The binder covers a mixed surface on a ParM domain-containing plasmid segregation protein from Enterobacterales: the edge of a β-strand, greasy side chains on either side of it, and nearby loops and helices that carry charges. It is a 79-residue minibinder that lays its first strand along the target's strand and rests its second helix alongside. All structures here are computed, and every change in binding is a prediction rather than a measurement.

Target sequence: MTRADEIEDIASFESSLVIDLGGTTLDVASITGQLEQISKVKGFDRIGCSIVYDEISRYLESEKLNTSNAYIHHLVDNRHDKSALKVAEDKRDGVFDAVNSAVQKLQSKVIRAVTQVEERPHNVFFLVGEVHISSKQLFVNILKRLKLSW

Starting binder: MVIFIAGNYVEIAELGRRRRIEVNGWTRESVRRVMREFLEFLREALEDEREKGELNRRVVLNYANAYRILYRLLLRRAQ

Folding the sequences together gives this model.
């Protein structure tokens, strides 16, 4: 049983992590390297982009503001620049905080779920649908946790 | 290797190289084009590893695995 070198080779390149963030579910799969065997699959119901839209929508509604998906998309896209938010001055701070809190909540849930599946993948595939919840920042944060660079 | 797959593009990063491949709709033809560009990216990354004296069997197999996985993922979008 002299497979140490081959075992090291397998371990050093075999894992790929596929992260599919949908509207209502997150699917994470770890795929074993050259054999292309799925080693772990985990679905997470109620982790999805809708968390962000639902929380922001509830806040906007409580402030009697526009709750359209297009408006929420604008808020999420510009969440790093408070002055770029198209909102009345007296509501700007509250909206800014609510949007960033919702996004951070999604990011924390995704990062926690991903690390349950694989800690040190060699390849990461991050899939998003048509809903754009600032996925690049989330992607960068996930990569930092997995000790990969973008 | 890190790959971000969106509705209208694929972005790939490895060894300080980054490539963004724009896509106008997911069809079998656009998938073939993306895979062709990805193969070109992989060849460049392999040359970087070779120049650094770091090219070995593990690197080649890992890139081949990434190629196959990306192909499968993109084919699902084209169907």
């Amino acid at each position: 049983m002299t497979r140490a070198d081959e075992i090291e080779d397998i371990a050093s390149f075999e894992s790929s992590l596929v992260i599919d963030l949908g509207g209502t579910t997150l699917d994470v799969a770890s795929i074993t390297g050259q054999l292309e065997q799925i080693s772990k699959v985990k679905g997470f119901d109620r982790i999805g982009c809708s968390i962000v839209y639902d929380e922001i929508s509830r806040y906007l509604e409580s402030e009697k503001l526009n709750t359209s998906n297009a408006y929420i998309h604008h808020l999420v896209d510009n969440r790093h620049d408070k002055s770029a938010l198209k909102v009345a001055e007296d509501k700007r701070d509250g909206v800014f905080d609510a949007v960033n809190s919702a996004v951070q909540k999604l990011q924390s849930k995704v990062i926690r779920a991903v690390t349950q599946v694989e800690e040190r993948p060699h390849n990461v595939f991050f899939l998003v649908g048509e809903v754009h919840i600032s996925s690049k920042q989330l992607f960068v944060n996930i990569l930092k946790r997995l000790k990969l660079s973008w | 290797m890190v790959i971000f797959i969106a509705g209208n593009y694929v972005e790939i990063a490895e060894l300080g190289r980054r490539r963004r491949i724009e896509v106008n709709g997911w069809t079998r033809e656009s998938v073939r084009r993306v895979m062709r560009e990805f193969l070109e990216f992989l060849r460049e990354a392999l040359e970087d590893e070779r120049e650094k004296g770091e090219l070995n069997r593990r690197v080649v197999l890992n890139y081949a695995n990434a190629y196959r996985i990306l192909y499968r993922l993109l084919l699902r979008r084209a169907q």

Each candidate makes one or more replacements in the best design so far and is compared with it.

## Candidate 1

The binder's M1 hydrogen-bonds through its backbone to the target's H122, N123 and V124, while its E11 forms a salt bridge with K136 and rests on W150. What do M1Y and E11M do?

Result: The pair is predicted to diminish binding greatly, and no reliable bound structure emerges. Losing the salt bridge may matter, but the two effects cannot be separated.

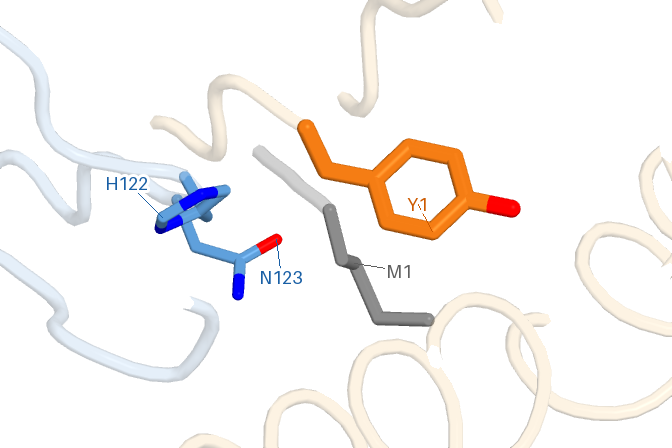
M1Y near the target's H122 and N123, with the old side chain gray, the new one orange and target residues blue. In every panel, a dashed line is a polar contact in that particular model; some don't hold up in repeat predictions, and the text doesn't count them.

## Candidate 2

On the binder, I5 pairs with the target's strand and touches L127, R68 grazes Q34, and R77 hydrogen-bonds to the V128 backbone. How do I5V, R68K and R77E fare?

Result: Predicted binding is essentially unchanged, so the starting design stays. V5 and K68 keep the old contacts, while E77 has no steady partner. The R77 bond seems dispensable here.

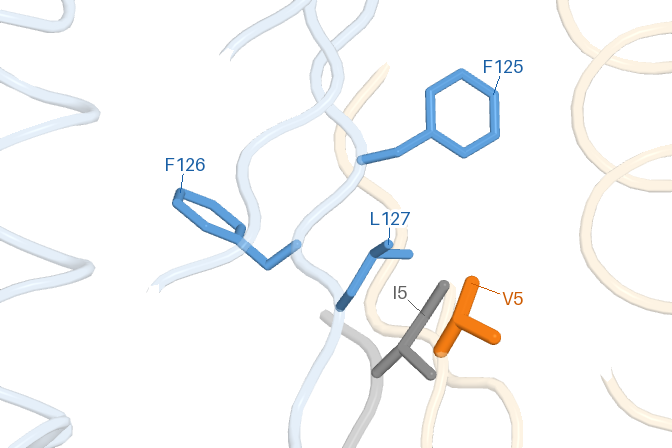
I5V beside the target's F125, F126 and L127.

## Candidate 3

The binder's F4 lies against the target's F126, V128, S135, K136 and F139, and its A66 only brushes N123 and F125. What happens with F4W and A66I?

Result: Together they are predicted to diminish binding. W4 gains W150 but loses V128 and S135, and I66 presses against N123 and F125. Either larger side chain could be an awkward fit.

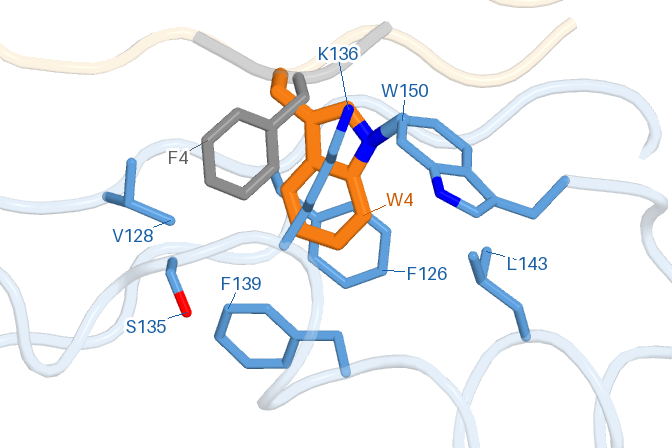
F4W among target residues including F126, K136, F139 and W150.

## Candidate 4

Y9, on the binder's second strand, makes only glancing contact with the target's K136. What does Y9E change?

Result: Binding is predicted to stay about level, and Y9 is retained. E9 forms a salt bridge with K136, but the binder's F4 loses V128 and its L73 loses V18, which may offset any gain.

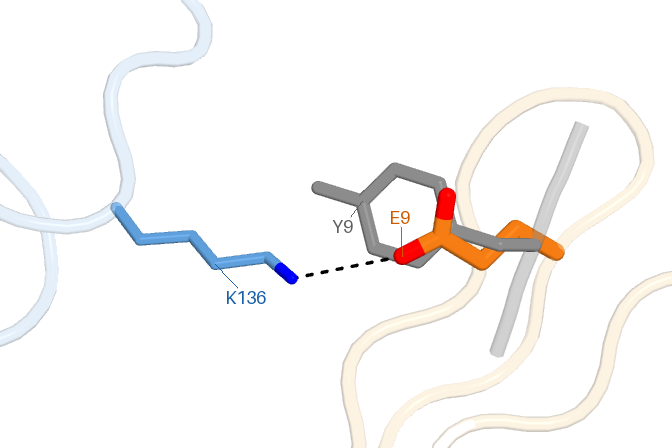
Y9E next to the target's K136.

## Candidate 5

In the binder's second helix, L61 skims the target's Q34, and L73 nestles against V18, F125 and L127. What comes of L61F and L73Y?

Result: These replacements are predicted to diminish binding. F61 reaches the target's I10, but Y73 keeps only L127. Leucine may suit that hydrophobic patch better than a long, polar-tipped ring, though neither change is tried alone.

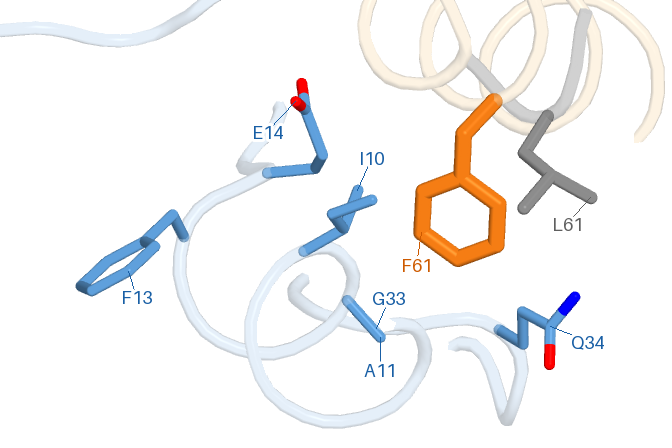
L61F near target residues including I10, F13 and Q34.

## Candidate 6

The binder's I12 is at the fringe of the target's W150, and its A66 sits just at the edge of N123 and F125. How does the design respond to I12M and A66N?

Result: The pair is predicted to boost binding and becomes the best design so far. M12 remains peripheral, while N66 hydrogen-bonds to N123 and fits against both N123 and F125. An amide meeting another amide is a plausible source of the gain, although M12 may contribute.

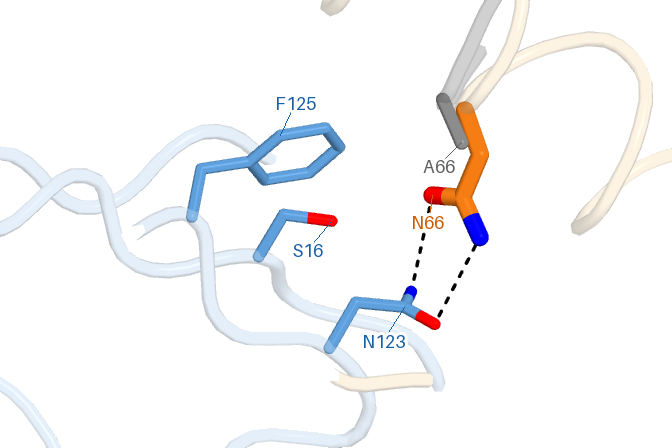
A66N with the target's S16, N123 and F125.

## Candidate 7

I69, in the binder's second helix, leans on the target's I31 and F125. What is the effect of I69P?

Result: A large drop in binding is predicted. P69 still touches F125 and picks up L35, but the binder's R58 loses F13 and its N62 loses a hydrogen bond to N123. Proline cannot donate a backbone hydrogen bond, so it probably distorts the helix.

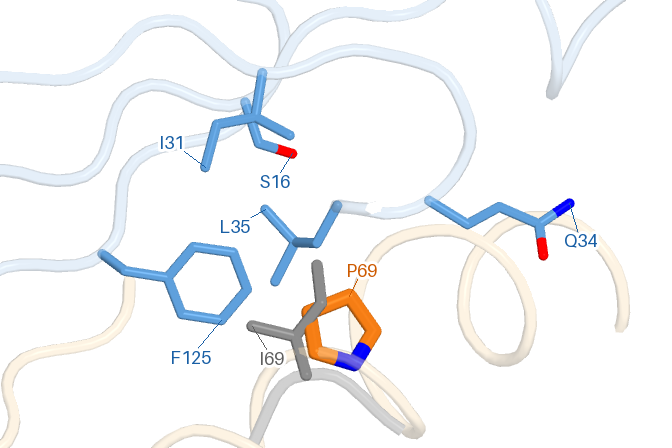
I69P near target residues including I31, L35 and F125.

## Candidate 8

The binder's F4 now touches the target's F126, V128, F139 and W150. Where does F4L lead?

Result: This single replacement is predicted to boost binding and is carried forward. L4 holds only F126 and F139, but the binder's V2 regains F139, L73 regains L127, and R77 bonds to the V128 backbone again. The neighbors may simply settle better, though the contacts alone do not establish why.

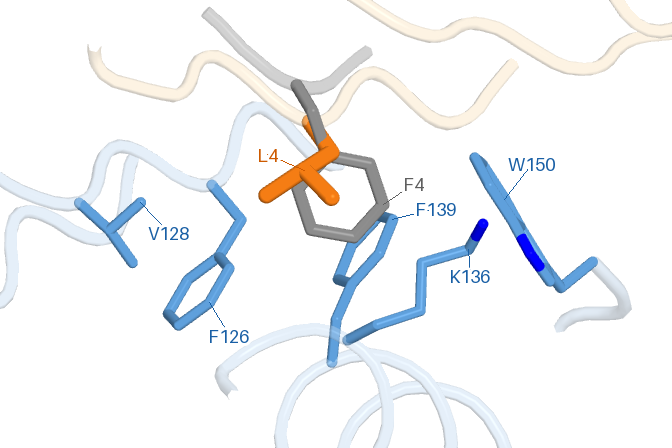
F4L with the target's F126, V128, K136, F139 and W150.

## Candidate 9

The binder's V2 sits among the target's F139, L143, L148 and W150, its A13 rests on W150, and its L61 grazes Q34. What do V2A, A13G and L61R do together?

Result: The trio is predicted to boost binding, making this the best design so far. A2 gives up L148, and G13 hardly meets W150. R61 forms a salt bridge with E14, hydrogen-bonds to the D9 backbone and lies against F13. Arginine looks well matched to this acidic stretch, but the credit belongs to the three as a group.

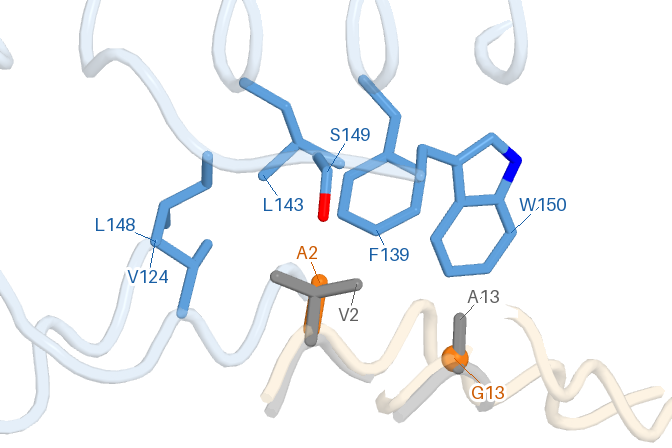
V2A and A13G near target residues including F139, L143, L148 and W150.

## Candidate 10

The binder's L4 contacts the target's F126, K136 and F139. Does L4I make a difference?

Result: Little change in binding is predicted, and leucine stays. I4 keeps both aromatic partners and trades K136 for S135, suggesting that either shape fits.

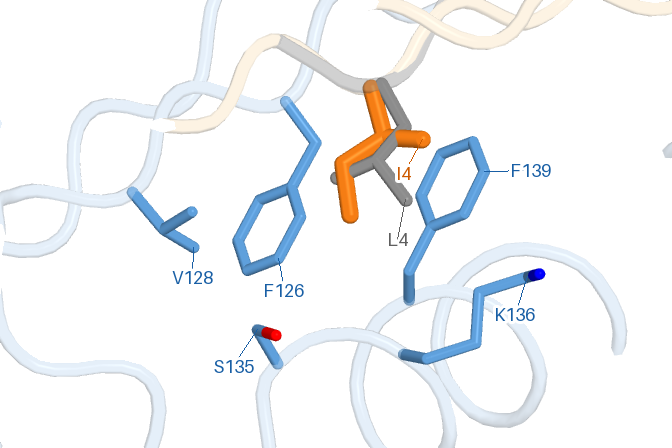
L4I among target residues including F126, S135, K136 and F139.

## Candidate 11

The binder's N8 has no steady target contact, its R18 lies on W150 close to K136, and its R58 forms a salt bridge with E14. What follows from N8Y, R18N and R58E?

Result: The combination is predicted to diminish binding sharply, leaving no dependable model of the complex. E58 would bring a negative charge to an acidic region, one possible cause among the three changes.

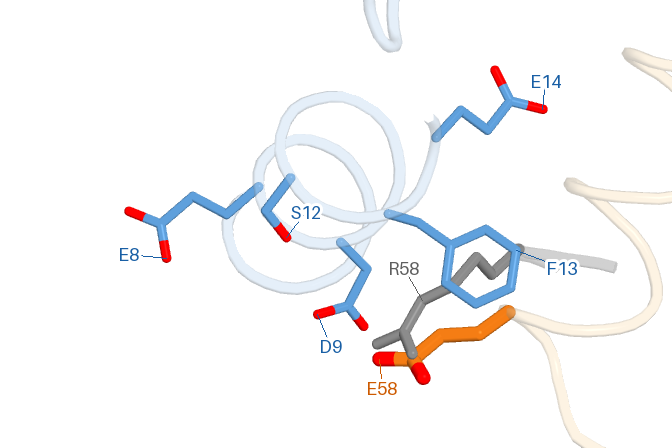
R58E near the target's E8, D9, S12, F13 and E14.

## Candidate 12

The binder's R18 rests on the target's W150, with its positive charge near that of K136. How does R18E fare alone?

Result: Reversing the charge is predicted to diminish binding. E18 keeps W150 and adds a hydrogen bond to it, but the binder's R61 loses its salt bridge with E14. Arginine's fit against the tryptophan ring may outweigh any repulsion from K136.

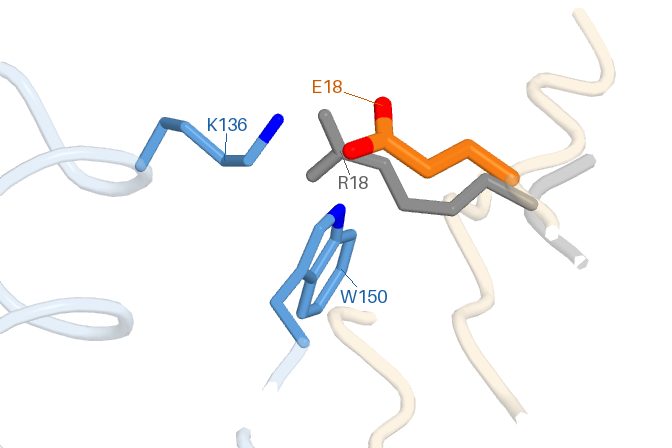
R18E beside the target's K136 and W150.

## Candidate 13

The binder's M1 pairs with the target's H122 and V124, its E11 engages K136 and W150, and its L70 brushes F125. What about M1P, E11F and L70F?

Result: Predicted binding falls steeply, and the binder cannot be placed with confidence. Proline could disturb strand pairing, and phenylalanine cannot keep the K136 salt bridge. As in candidate 1, positions 1 and 11 change together, so the cause stays unresolved.

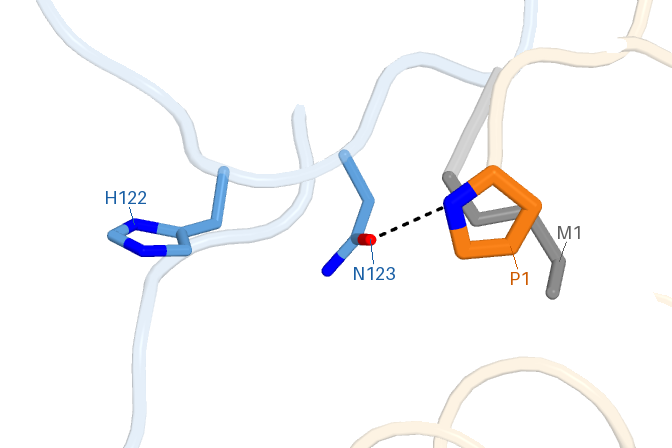
M1P beside the target's H122 and N123.

## Candidate 14

The binder's N8 sits in a loop without a lasting target partner, and its I69 touches F125. What happens with N8F and I69V?

Result: These two are predicted to diminish binding greatly, with no trustworthy bound arrangement. Valine is shorter and less suited to helices than isoleucine, while an aromatic at position 8 might upset the binder's own loop. Either could be responsible.

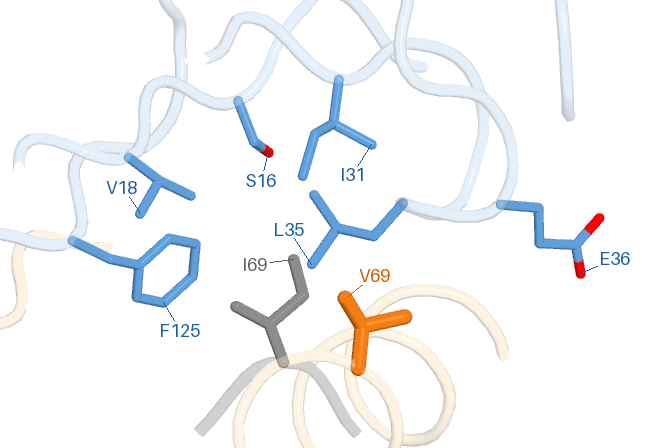
I69V near target residues including V18, I31, L35 and F125.

## Candidate 15

The binder's R18 still lies against the target's W150 and near K136. What does R18Y do?

Result: Tyrosine is predicted to diminish binding. Y18 keeps the W150 contact, while the binder's L4 loses K136 and its R58 no longer lies against E14. Two different ways of removing the like charge have now cost predicted binding, suggesting that arginine itself contributes something.

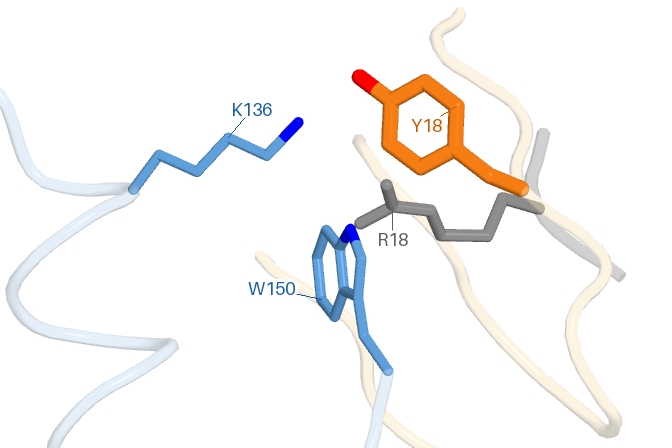
R18Y beside the target's K136 and W150.

## Candidate 16

The binder's L4 sits against the target's F126, K136 and F139. How does L4Y compare?

Result: Binding is predicted to hold roughly steady, so L4 remains. Y4 adds V128 and S135, while the binder's R58 loses its salt bridge with E14. A ring can evidently fit here, so smaller size alone is unlikely to explain the earlier gain from leucine.

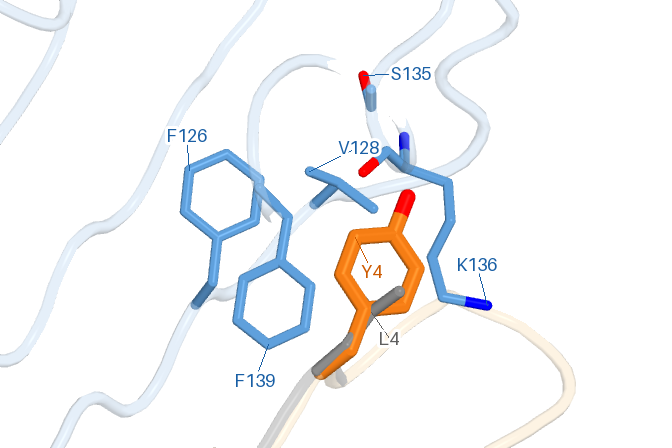
L4Y with the target's F126, V128, S135, K136 and F139.

## Candidate 17

The binder's A2 touches the target's F139, L143 and W150, its L4 meets F126, K136 and F139, and its R77 bonds to the V128 backbone. What comes of A2E, L4W and R77Y?

Result: The set is predicted to diminish binding substantially. E2 finds a salt bridge with K147 but loses F139 and W150, W4 adds L143, and Y77 merely grazes L127. The binder's E11 and R18 also lose W150. A charge and a bulky ring together may disrupt this hydrophobic cluster.

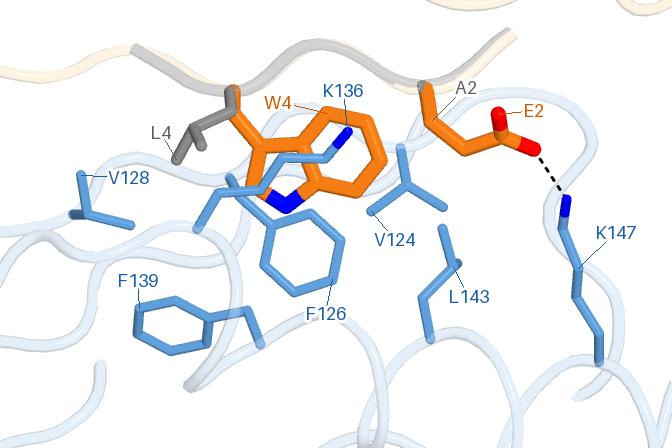
L4W and A2E among target residues including F126, F139, L143 and K147.

## Candidate 18

The binder's A2 faces the target's F139, L143 and W150, its N62 touches E14 and hydrogen-bonds to N123, and its R72 pairs with E36. How do A2M, N62Y and R72M fare?

Result: Binding is predicted to diminish greatly. M2 adds L148 and Y62 keeps a bond to N123, but M72 loses the E36 salt bridge, and the binder's R58 and R61 both lose theirs with E14. These lost charge pairings offer a likely explanation, without singling out one replacement.

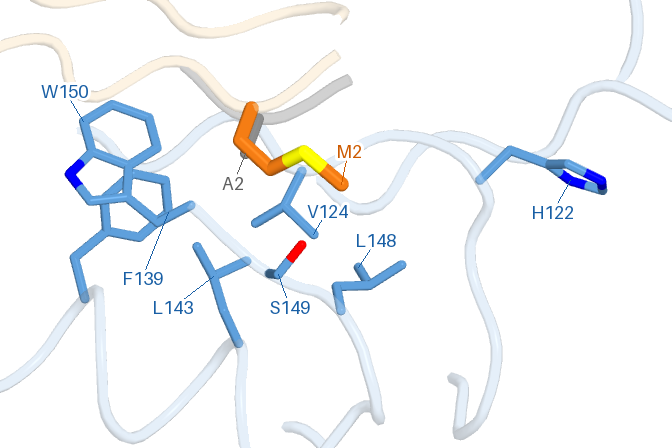
A2M near target residues including F139, L143, L148 and W150.

## Candidate 19

The binder's I3 pairs with the target's V124 and F126 and touches F125, its M12 skims W150, and its R57 forms a salt bridge with E6. What do I3V, M12I and R57E change?

Result: No appreciable change in binding is predicted, and the replacements are not kept. V3 preserves the strand contacts, I12 stays peripheral, and E57 has no steady partner. The E6 bridge appears optional, and the tolerance of I12 hints that N66 mattered more in candidate 6.

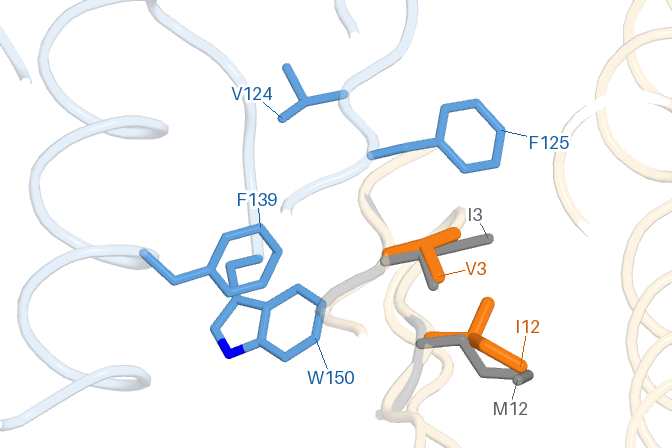
I3V and M12I with the target's V124, F125, F139 and W150.

## What the target wants

The best design overall is candidate 9, which carries V2A, F4L, I12M, A13G, L61R and A66N. It is predicted to bind far better than the starting design, with a confidently modelled interface.

Final binder: MAILIAGNYVEMGELGRRRRIEVNGWTRESVRRVMREFLEFLREALEDEREKGELNRRVVRNYANNYRILYRLLLRRAQ

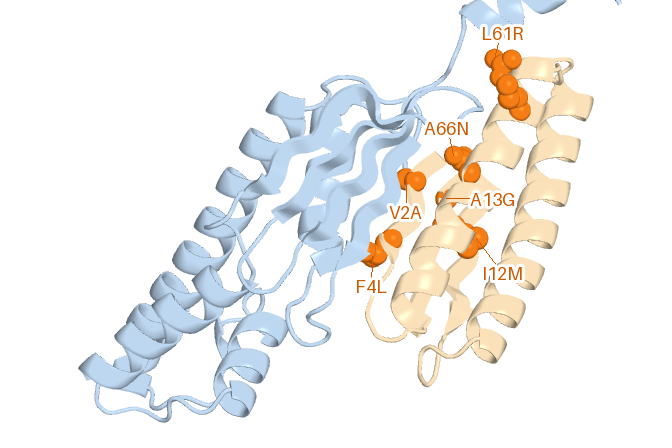
The final complex, with the target pale blue, the binder pale orange and side chains that differ from the start shown as orange spheres.

The predictions favor a binder whose positions 1, 3 and 5 pair backbone to backbone with the target's strand from H122 to V128, with isoleucine or valine at 3 and 5. Between them, a small nonpolar residue at 2 and leucine at 4 meet the cluster around the target's F126, F139 and L143, and isoleucine or tyrosine does about as well at 4. Binder E11 and R18 are worth keeping against the target's W150, with E11 also pairing with K136.

Along the binder's helix, the predictions favor asparagines at 62 and 66 for the target's N123, and I69 and L73 for the hydrophobic patch around F125. Arginines at 58, 61 and 72 complement the target's E14 and E36, while those at 57 and 77 seem less important.

The clearest things to avoid are proline at binder position 69 and glutamate or tyrosine at 18. Tryptophan at 4, glutamate at 2 or 58, aromatics at 8, and changes at 1 and 11 also accompany weaker predicted binding, though only ever in combination with other replacements.